User: The target is an acetyltransferase (GNAT) family protein from Candidatus Methanoplasma termitum.
Target sequence: MRFRSMETSVKHDEGRGRFDLYADGKKGGYLTYEIYGGSLDIQHTVVEPEFRGKGLGEILLDAAVKYANKKGLKIVPSCSFAAKKLS
Starting nanobody, numbered sequentially: EVQLVESGGGLVQPGGSLRLSCTASGMTFSDYIMGWYRQAPGNQRELAATIFSTGLILYADSVKGRFTISRDKNTVYLQMNSLKPEDTAVYYCHLAVARDDYYYKSYWGQGTQVTVSS

Predicted complex (target, then binder):
């Protein structure tokens, strides 16, 4: 069986501290964070069950890490998913 | 078009080592995630190790300390040491290319079998 490429978009709502991920047009997951004291603290990372095992949680984390780097912020992985993935 | 070429799988005894490699060709991009996922029979595919676009490295807890991921240009390597029967799986190379800040495209290799058995 051949895996097809998958296209994802990540929408960033800075005001709410949230990234939403859409995979092939369907809502696939989200990541929430808070900013304080020079840190971006990842609060929740959720991937919908039908999209697990496809790298989408890692894409959400990558988007958050790139944003933190761009803003000169440190990453604090408070949620268990992020803590396990970023350690 | 992007192509992923994997190698390095095989049969090995417990405690043994294997080194996987995956080369991405047909790419001219600087912002990408590249790594390895694995799937054992009857299980969901799971992350083993990956390198983020920023260079940050991520390991699954089950392989930390035993596996080492590295990257040289468009090639990613997974050095697998102290292999256990539980590591038996098909290992897939994964590439996610950021087309811009908000858009990623994922590519997967065909998979390479790793079997750890006495």
């Amino acid at each position: 069986m051949r895996f097809r490429s998958m296209e994802t978009s990540v929408k960033h709502d800075e005001g709410r501290g949230r990234f939403d991920l859409y995979a092939d047009g369907k809502k696939g997951g989200y990541l929430t964070y808070e900013i304080y004291g020079g840190s971006l603290d990842i609060q929740h990372t959720v991937v919908e069950p039908e999209f697990r095992g496809k790298g989408l949680g890692e894409i959400l984390l990558d988007a958050a890490v790139k944003y933190a780097n761009k803003k000169g912020l440190k990453i604090v992985p408070s949620c268990s998913f992020a803590a396990k993935k970023l350690s | 078009e992007v192509q992923l070429v994997e190698s390095g799988g095989g049969l090995v005894q417990p405690g043994g080592s294997l080194r996987l490699s995956c080369t991405a060709s047909g790419m001219t991009f600087s912002d990408y995630i590249m790594g390895w996922y694995r799937q054992a029979p009857g299980n969901q595919r799971e992350l083993a190790a990956t390198i983020f676009s920023t260079g940050l490295i991520l390991y699954a807890d089950s392989v930390k300390g035993r596996f080492t991921i590295s990257r040289d240009k468009n090639t990613v390597y997974l050095q697998m040491n102290s292999l256990k029967p539980e590591d038996t799986a098909v290992y897939y190379c994964h590439l996610a290319v950021a087309r811009d800040d908000y858009y990623y495209k994922s590519y997967w290799g065909q998979g390479t079998q790793v079997t750890v058995s006495s």

Reply: All structures and binding outcomes here come from computation, not from measurement.

User: What does L58→N do in the binder's CDR2?

Reply: Predicted binding is essentially unchanged. Leucine rests against target K85; asparagine keeps that contact and adds hydrogen bonds to the backbone of K84 and K85. Binder F52 gains contact with target D62, while binder L47 loses target E58, so gains and losses may cancel. The starting design remains the incumbent.

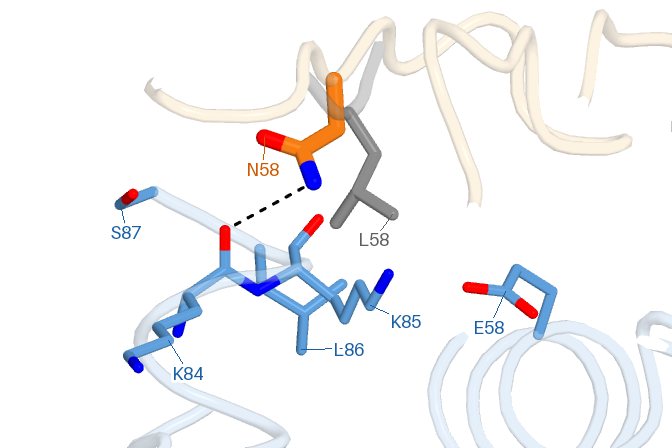
Binder L58→N near target K84 and K85, with the old side chain gray, the new one orange and target residues blue. These views use one predicted model apiece and draw its polar contacts as dashes; the description keeps to bonds found in a majority of the models.

User: And F52→R/S53→T/L56→Y/I57→T, all in CDR2?

Reply: This candidate is predicted to impair binding and is dropped. Binder F52 lies against target E58 and L61, whereas arginine forms a salt bridge with D62. Threonine at 53 loses both of serine's hydrogen bonds to D62, and the new Y56 and T57 only graze the target. The salt bridge probably cannot repay those losses, though no substitution is isolated.

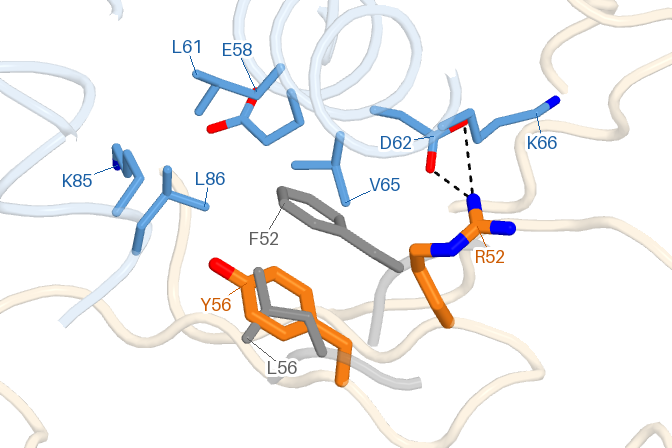
Binder F52→R/L56→Y with target E58, L61, D62, V65, K85 and L86.

User: What about Y102→S/K105→V in CDR3?

Reply: The pair is predicted to improve binding and becomes the incumbent. Serine gives up tyrosine's packing against target V10 but keeps the backbone-to-backbone hydrogen bond. Valine only brushes target S5, M6 and E7, where lysine leans on S5 and E7. These contacts don't explain the gain. CDR3 pairs with a target strand here, so valine's preference for strands might help, but either substitution could be responsible.

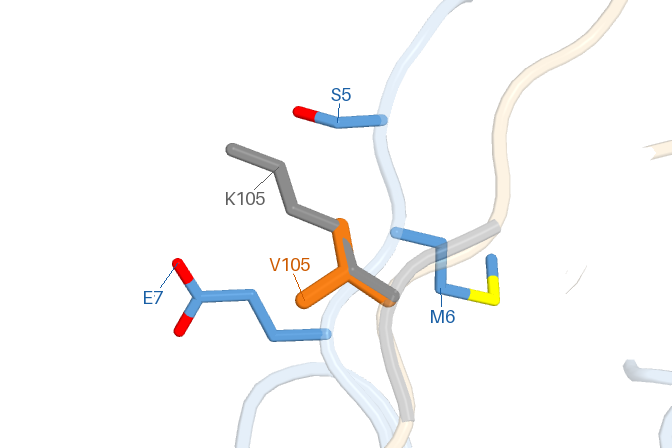
Binder K105→V beside target S5, M6 and E7.

User: How does S30→D/V105→I fare?

Reply: It leaves predicted binding about level, so the incumbent stays. Neither residue at CDR1 position 30 holds a contact with the target, and isoleucine skims target S5, M6 and E7 just as valine does.

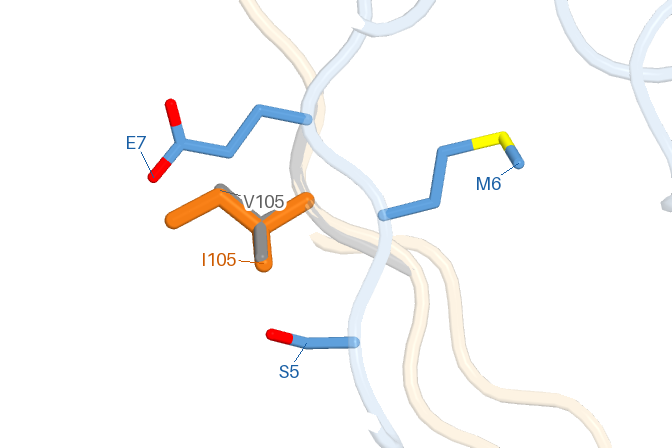
Binder V105→I beside target S5, M6 and E7.

User: What happens with Y103→H/S106→F in CDR3?

Reply: Together they are predicted to impair binding severely, and neither is kept. Histidine trades tyrosine's hydrogen bond and packing with target E7 for contact with S9. Phenylalanine presses against target T8, K54, G55, L56 and I59, but serine's backbone pairing with M6 disappears. Binder I33 also loses target I59, and binder S53 loses its bonds to D62. The ring may be wedging the partners apart.

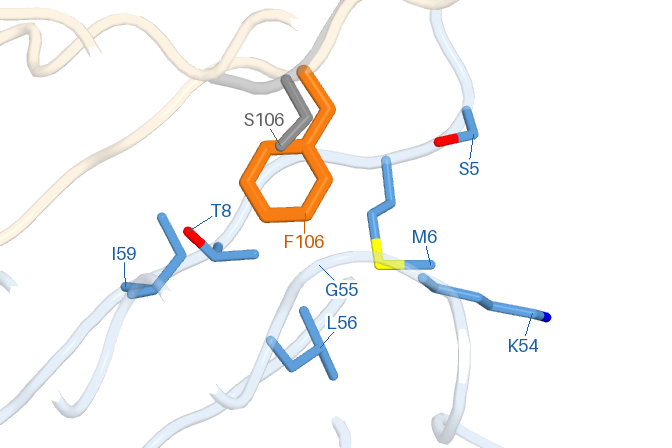
Binder S106→F among target M6, T8, K54, G55, L56 and I59.

User: And S53→E/S102→P/Y103→S/S106→R?

Reply: This set is also predicted to impair binding severely and is rejected. No reliable bound arrangement emerges, so the new contacts are unknown. Glutamate would put a negative charge by target D62, proline lacks the backbone NH that pairing with target V10 may need, and arginine could crowd the strand near target M6. Any of these might contribute.

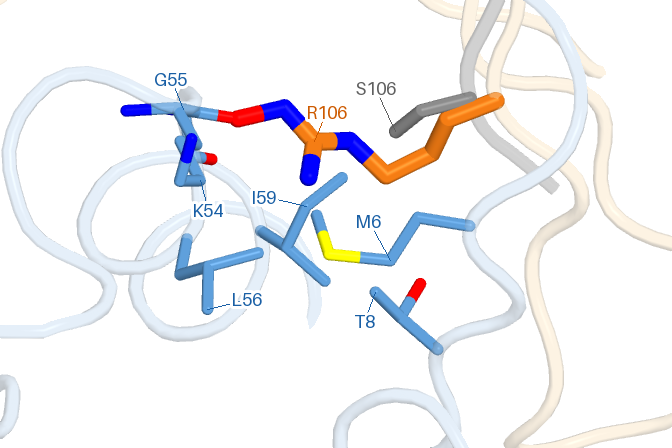
Binder S106→R near target M6, T8, K54 and I59.

User: What does T50→R/T54→I do in CDR2?

Reply: It is predicted to impair binding sharply, and the incumbent stands. Arginine lies against target E58, which threonine hardly reaches, but forms no salt bridge. Isoleucine retains threonine's contact with target V65. Meanwhile, binder F52 loses target E58 and binder I33 loses I59. Extra bulk may displace these neighbours, although the two effects cannot be separated.

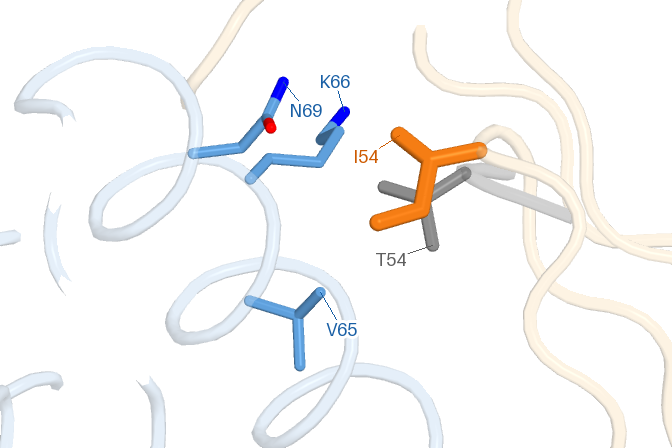
Binder T54→I beside target V65, K66 and N69.

User: How about T50→A/F52→S/T54→I/L58→Y?

Reply: This combination is predicted to impair binding greatly and is discarded. Its placement is too uncertain to assign contacts. In the incumbent, binder F52 covers target E58 and L61, and T54 meets V65, while T50 and L58 make only glancing contact. Removing the aromatic ring is one plausible cause, though T54→I appears in the previous candidate too.

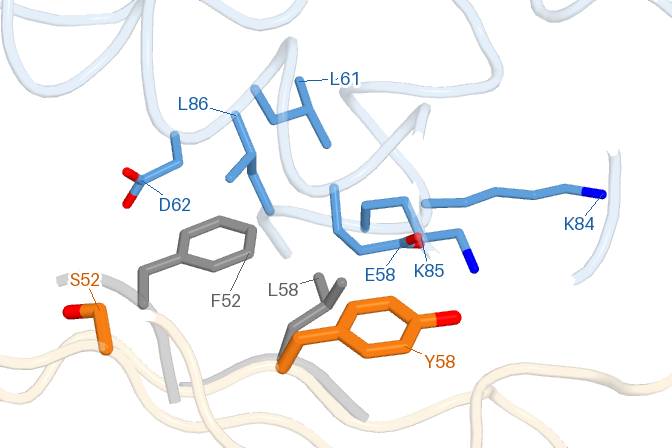
Binder L58→Y/F52→S, laid onto the incumbent's pose, with target E58, L61, D62, K84 and K85.

User: What does Y103→R do alone?

Reply: Binding is predicted to hold steady, and the incumbent is retained. Arginine replaces tyrosine's hydrogen bond and packing at target E7 with a salt bridge. That looks like an even exchange, perhaps because water competes for the charges.

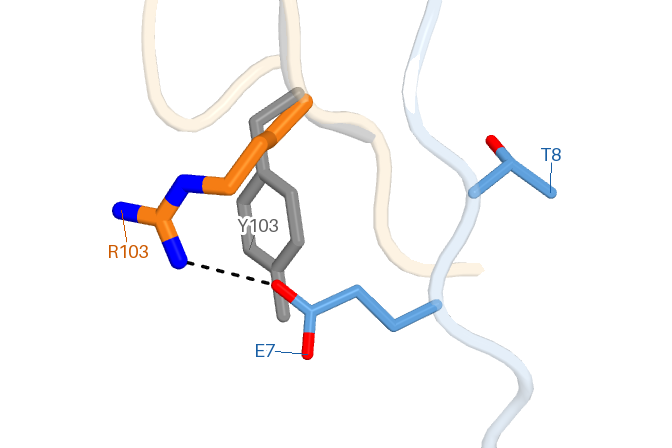
Binder Y103→R beside target E7 and T8.

User: And Y104→V, next along CDR3?

Reply: It makes no appreciable difference to predicted binding and is not adopted. Tyrosine contacts target V10, I59 and D62 and hydrogen-bonds to D62 and K66. Of these, valine keeps only I59, but it preserves the backbone pairing with target T8 and has a further backbone hydrogen bond to it. Its strand-friendly shape may compensate for the losses.

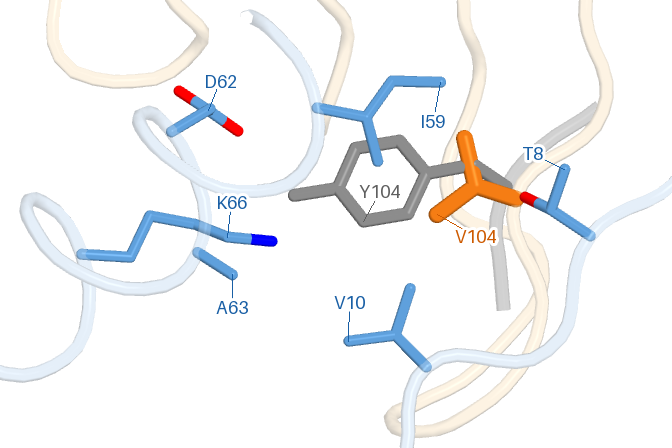
Binder Y104→V among target T8, V10, I59, D62 and K66.

User: What about L58→K?

Reply: This substitution is predicted to improve binding, giving a new incumbent. Leucine at this point only grazes target K84, whereas lysine reaches target E58 to form a salt bridge. Binder Q110 also picks up target M1. The likely benefit is that an underused position now complements an acid on the target helix.

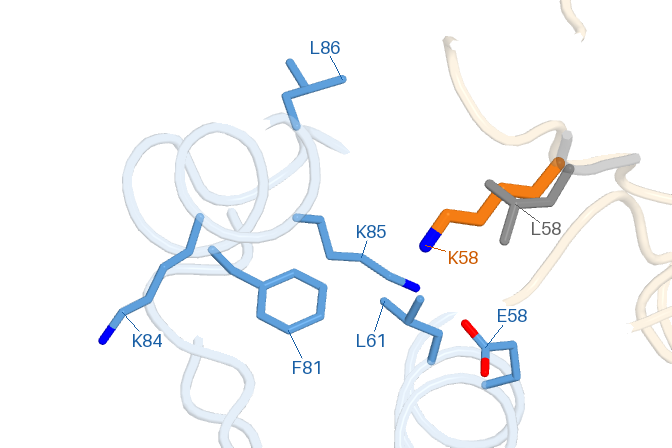
Binder L58→K with target E58, K84 and K85.

User: How does Y104→F compare?

Reply: It is predicted to impair binding heavily, so tyrosine stays. Phenylalanine still pairs with target T8 and touches V10 and I59, but loses the hydrogen bonds to D62 and K66, the packing against D62 and the additional backbone bond to T8. Binder V105 also loses target E7. Since valine is tolerated without a hydroxyl, that loss alone is an incomplete explanation. A large ring may be costly beside these charges unless it can bond to them.

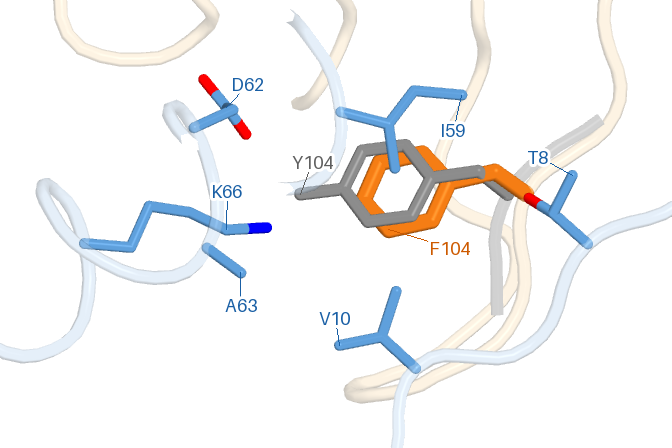
Binder Y104→F among target T8, V10, I59, D62 and K66.

User: And S53→F in CDR2?

Reply: This too is predicted to impair binding heavily and is set aside. Serine bonds to target D62 through both backbone and hydroxyl. Phenylalanine makes neither bond and scarcely reaches D62, while binder T54 loses target K66. The carboxylate seems to suit a small hydrogen-bond donor here.

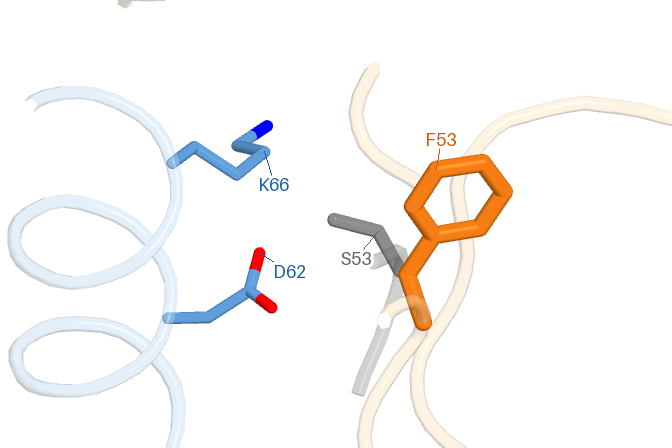
Binder S53→F beside target D62 and K66.

User: What comes of S30→D/K58→S/D100→G/Y103→S?

Reply: The set is predicted to improve binding, and all four enter the incumbent. Serine at binder 58 exchanges the salt bridge with target E58 for packing against K85 and a hydrogen bond to its backbone. Binder L47 and F52 gain target K85 and L86, respectively. Serine at 103 keeps the hydrogen bond to target E7 without tyrosine's packing, glycine drops aspartate's faint contact with target K66, and position 30 stays clear. A closer fit around K85 may help, but no single substitution can take the credit.

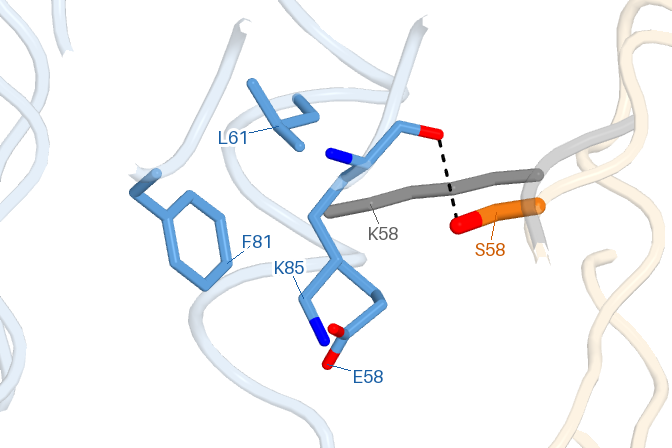
Binder K58→S with target E58, L61 and K85.

User: And I33→D/D101→E/S103→G/Y104→G?

Reply: These are predicted to impair binding severely and are not kept. The binder shifts to a different pose. In CDR1, aspartate replaces isoleucine's packing against target I59 and D62, forming a salt bridge with K66 but sitting near the like-charged D62. Position 101 remains peripheral, G103 loses the bond to target E7, and G104 has no lasting contact. Two glycines may loosen the pairing strand just as hydrophobic support disappears.

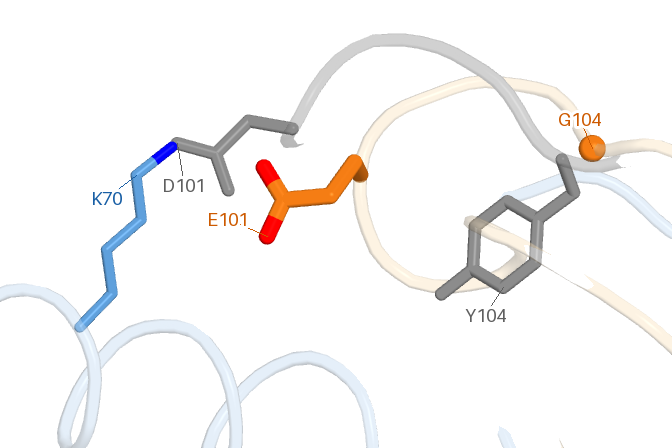
Binder Y104→G/D101→E with target K70, the old binder laid onto the new pose.

User: What about I33→N/S53→A/G100→Q/Y104→W?

Reply: The candidate is predicted to impair binding greatly, leaving the incumbent in place. No dependable complex emerges. Binder G100 has no contacts to lose, but I33, S53 and Y104 all engage target D62, and I33 and Y104 also cover I59. Removing a hydrophobic side chain and two hydroxyls while enlarging the ring could disrupt that cluster.

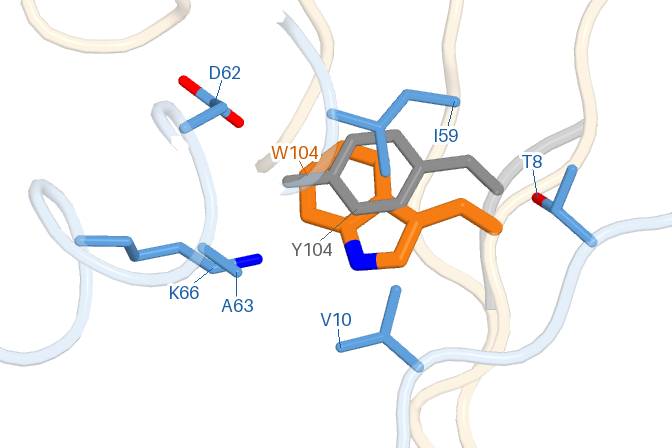
Binder Y104→W among target T8, V10, I59, D62 and K66.

User: Which design comes out best overall?

Reply: The incumbent carrying S30→D/L58→S/D100→G/Y102→S/Y103→S/K105→V is predicted to bind far better than the start, with a confidently modelled interface.
Its sequence: EVQLVESGGGLVQPGGSLRLSCTASGMTFDDYIMGWYRQAPGNQRELAATIFSTGLISYADSVKGRFTISRDKNTVYLQMNSLKPEDTAVYYCHLAVARGDSSYVSYWGQGTQVTVSS

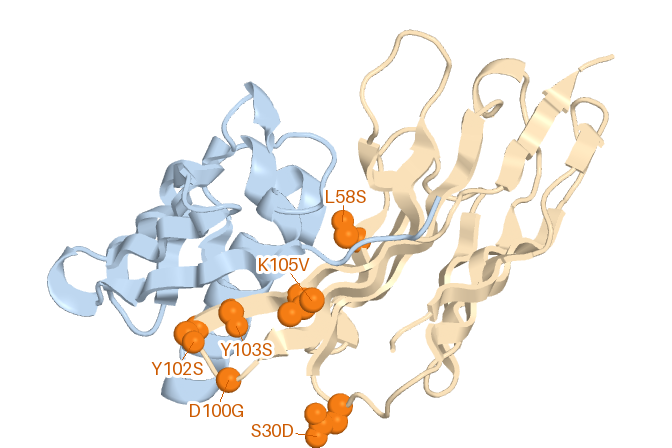
The final complex, with the target pale blue, the binder pale orange and side chains that differ from the start as orange spheres.

User: What does this target want from a binder?

Reply: The predictions favor a CDR3 strand whose backbone at 102, 104 and 106 pairs with target V10, T8 and M6. Small side chains suffice at binder 102 and 103, and valine or isoleucine suits 105. Position 104 takes tyrosine, bonded to target D62 and K66, or compact valine, but phenylalanine is disfavored.

Against the target helix, they favor hydrophobic I33 over target I59, aromatic F52 over E58 and L61, and a small donor, S53, at D62. Binder 58 can use lysine to reach target E58 or, in the best combination, serine to reach the K85 backbone. Binder D31 at target K66, and framework Y37, R45 and W108 around target G53 to E58, add support, though their importance is untested.

The predictions argue against bulk at binder 53 and, less certainly because the substitutions come in groups, against bulk at 50 or 106, polar replacements at 33 or 52, and proline or glycine within the pairing strand. A new salt bridge does not appear to make up for disrupted packing and hydrogen bonds around target I59 and D62.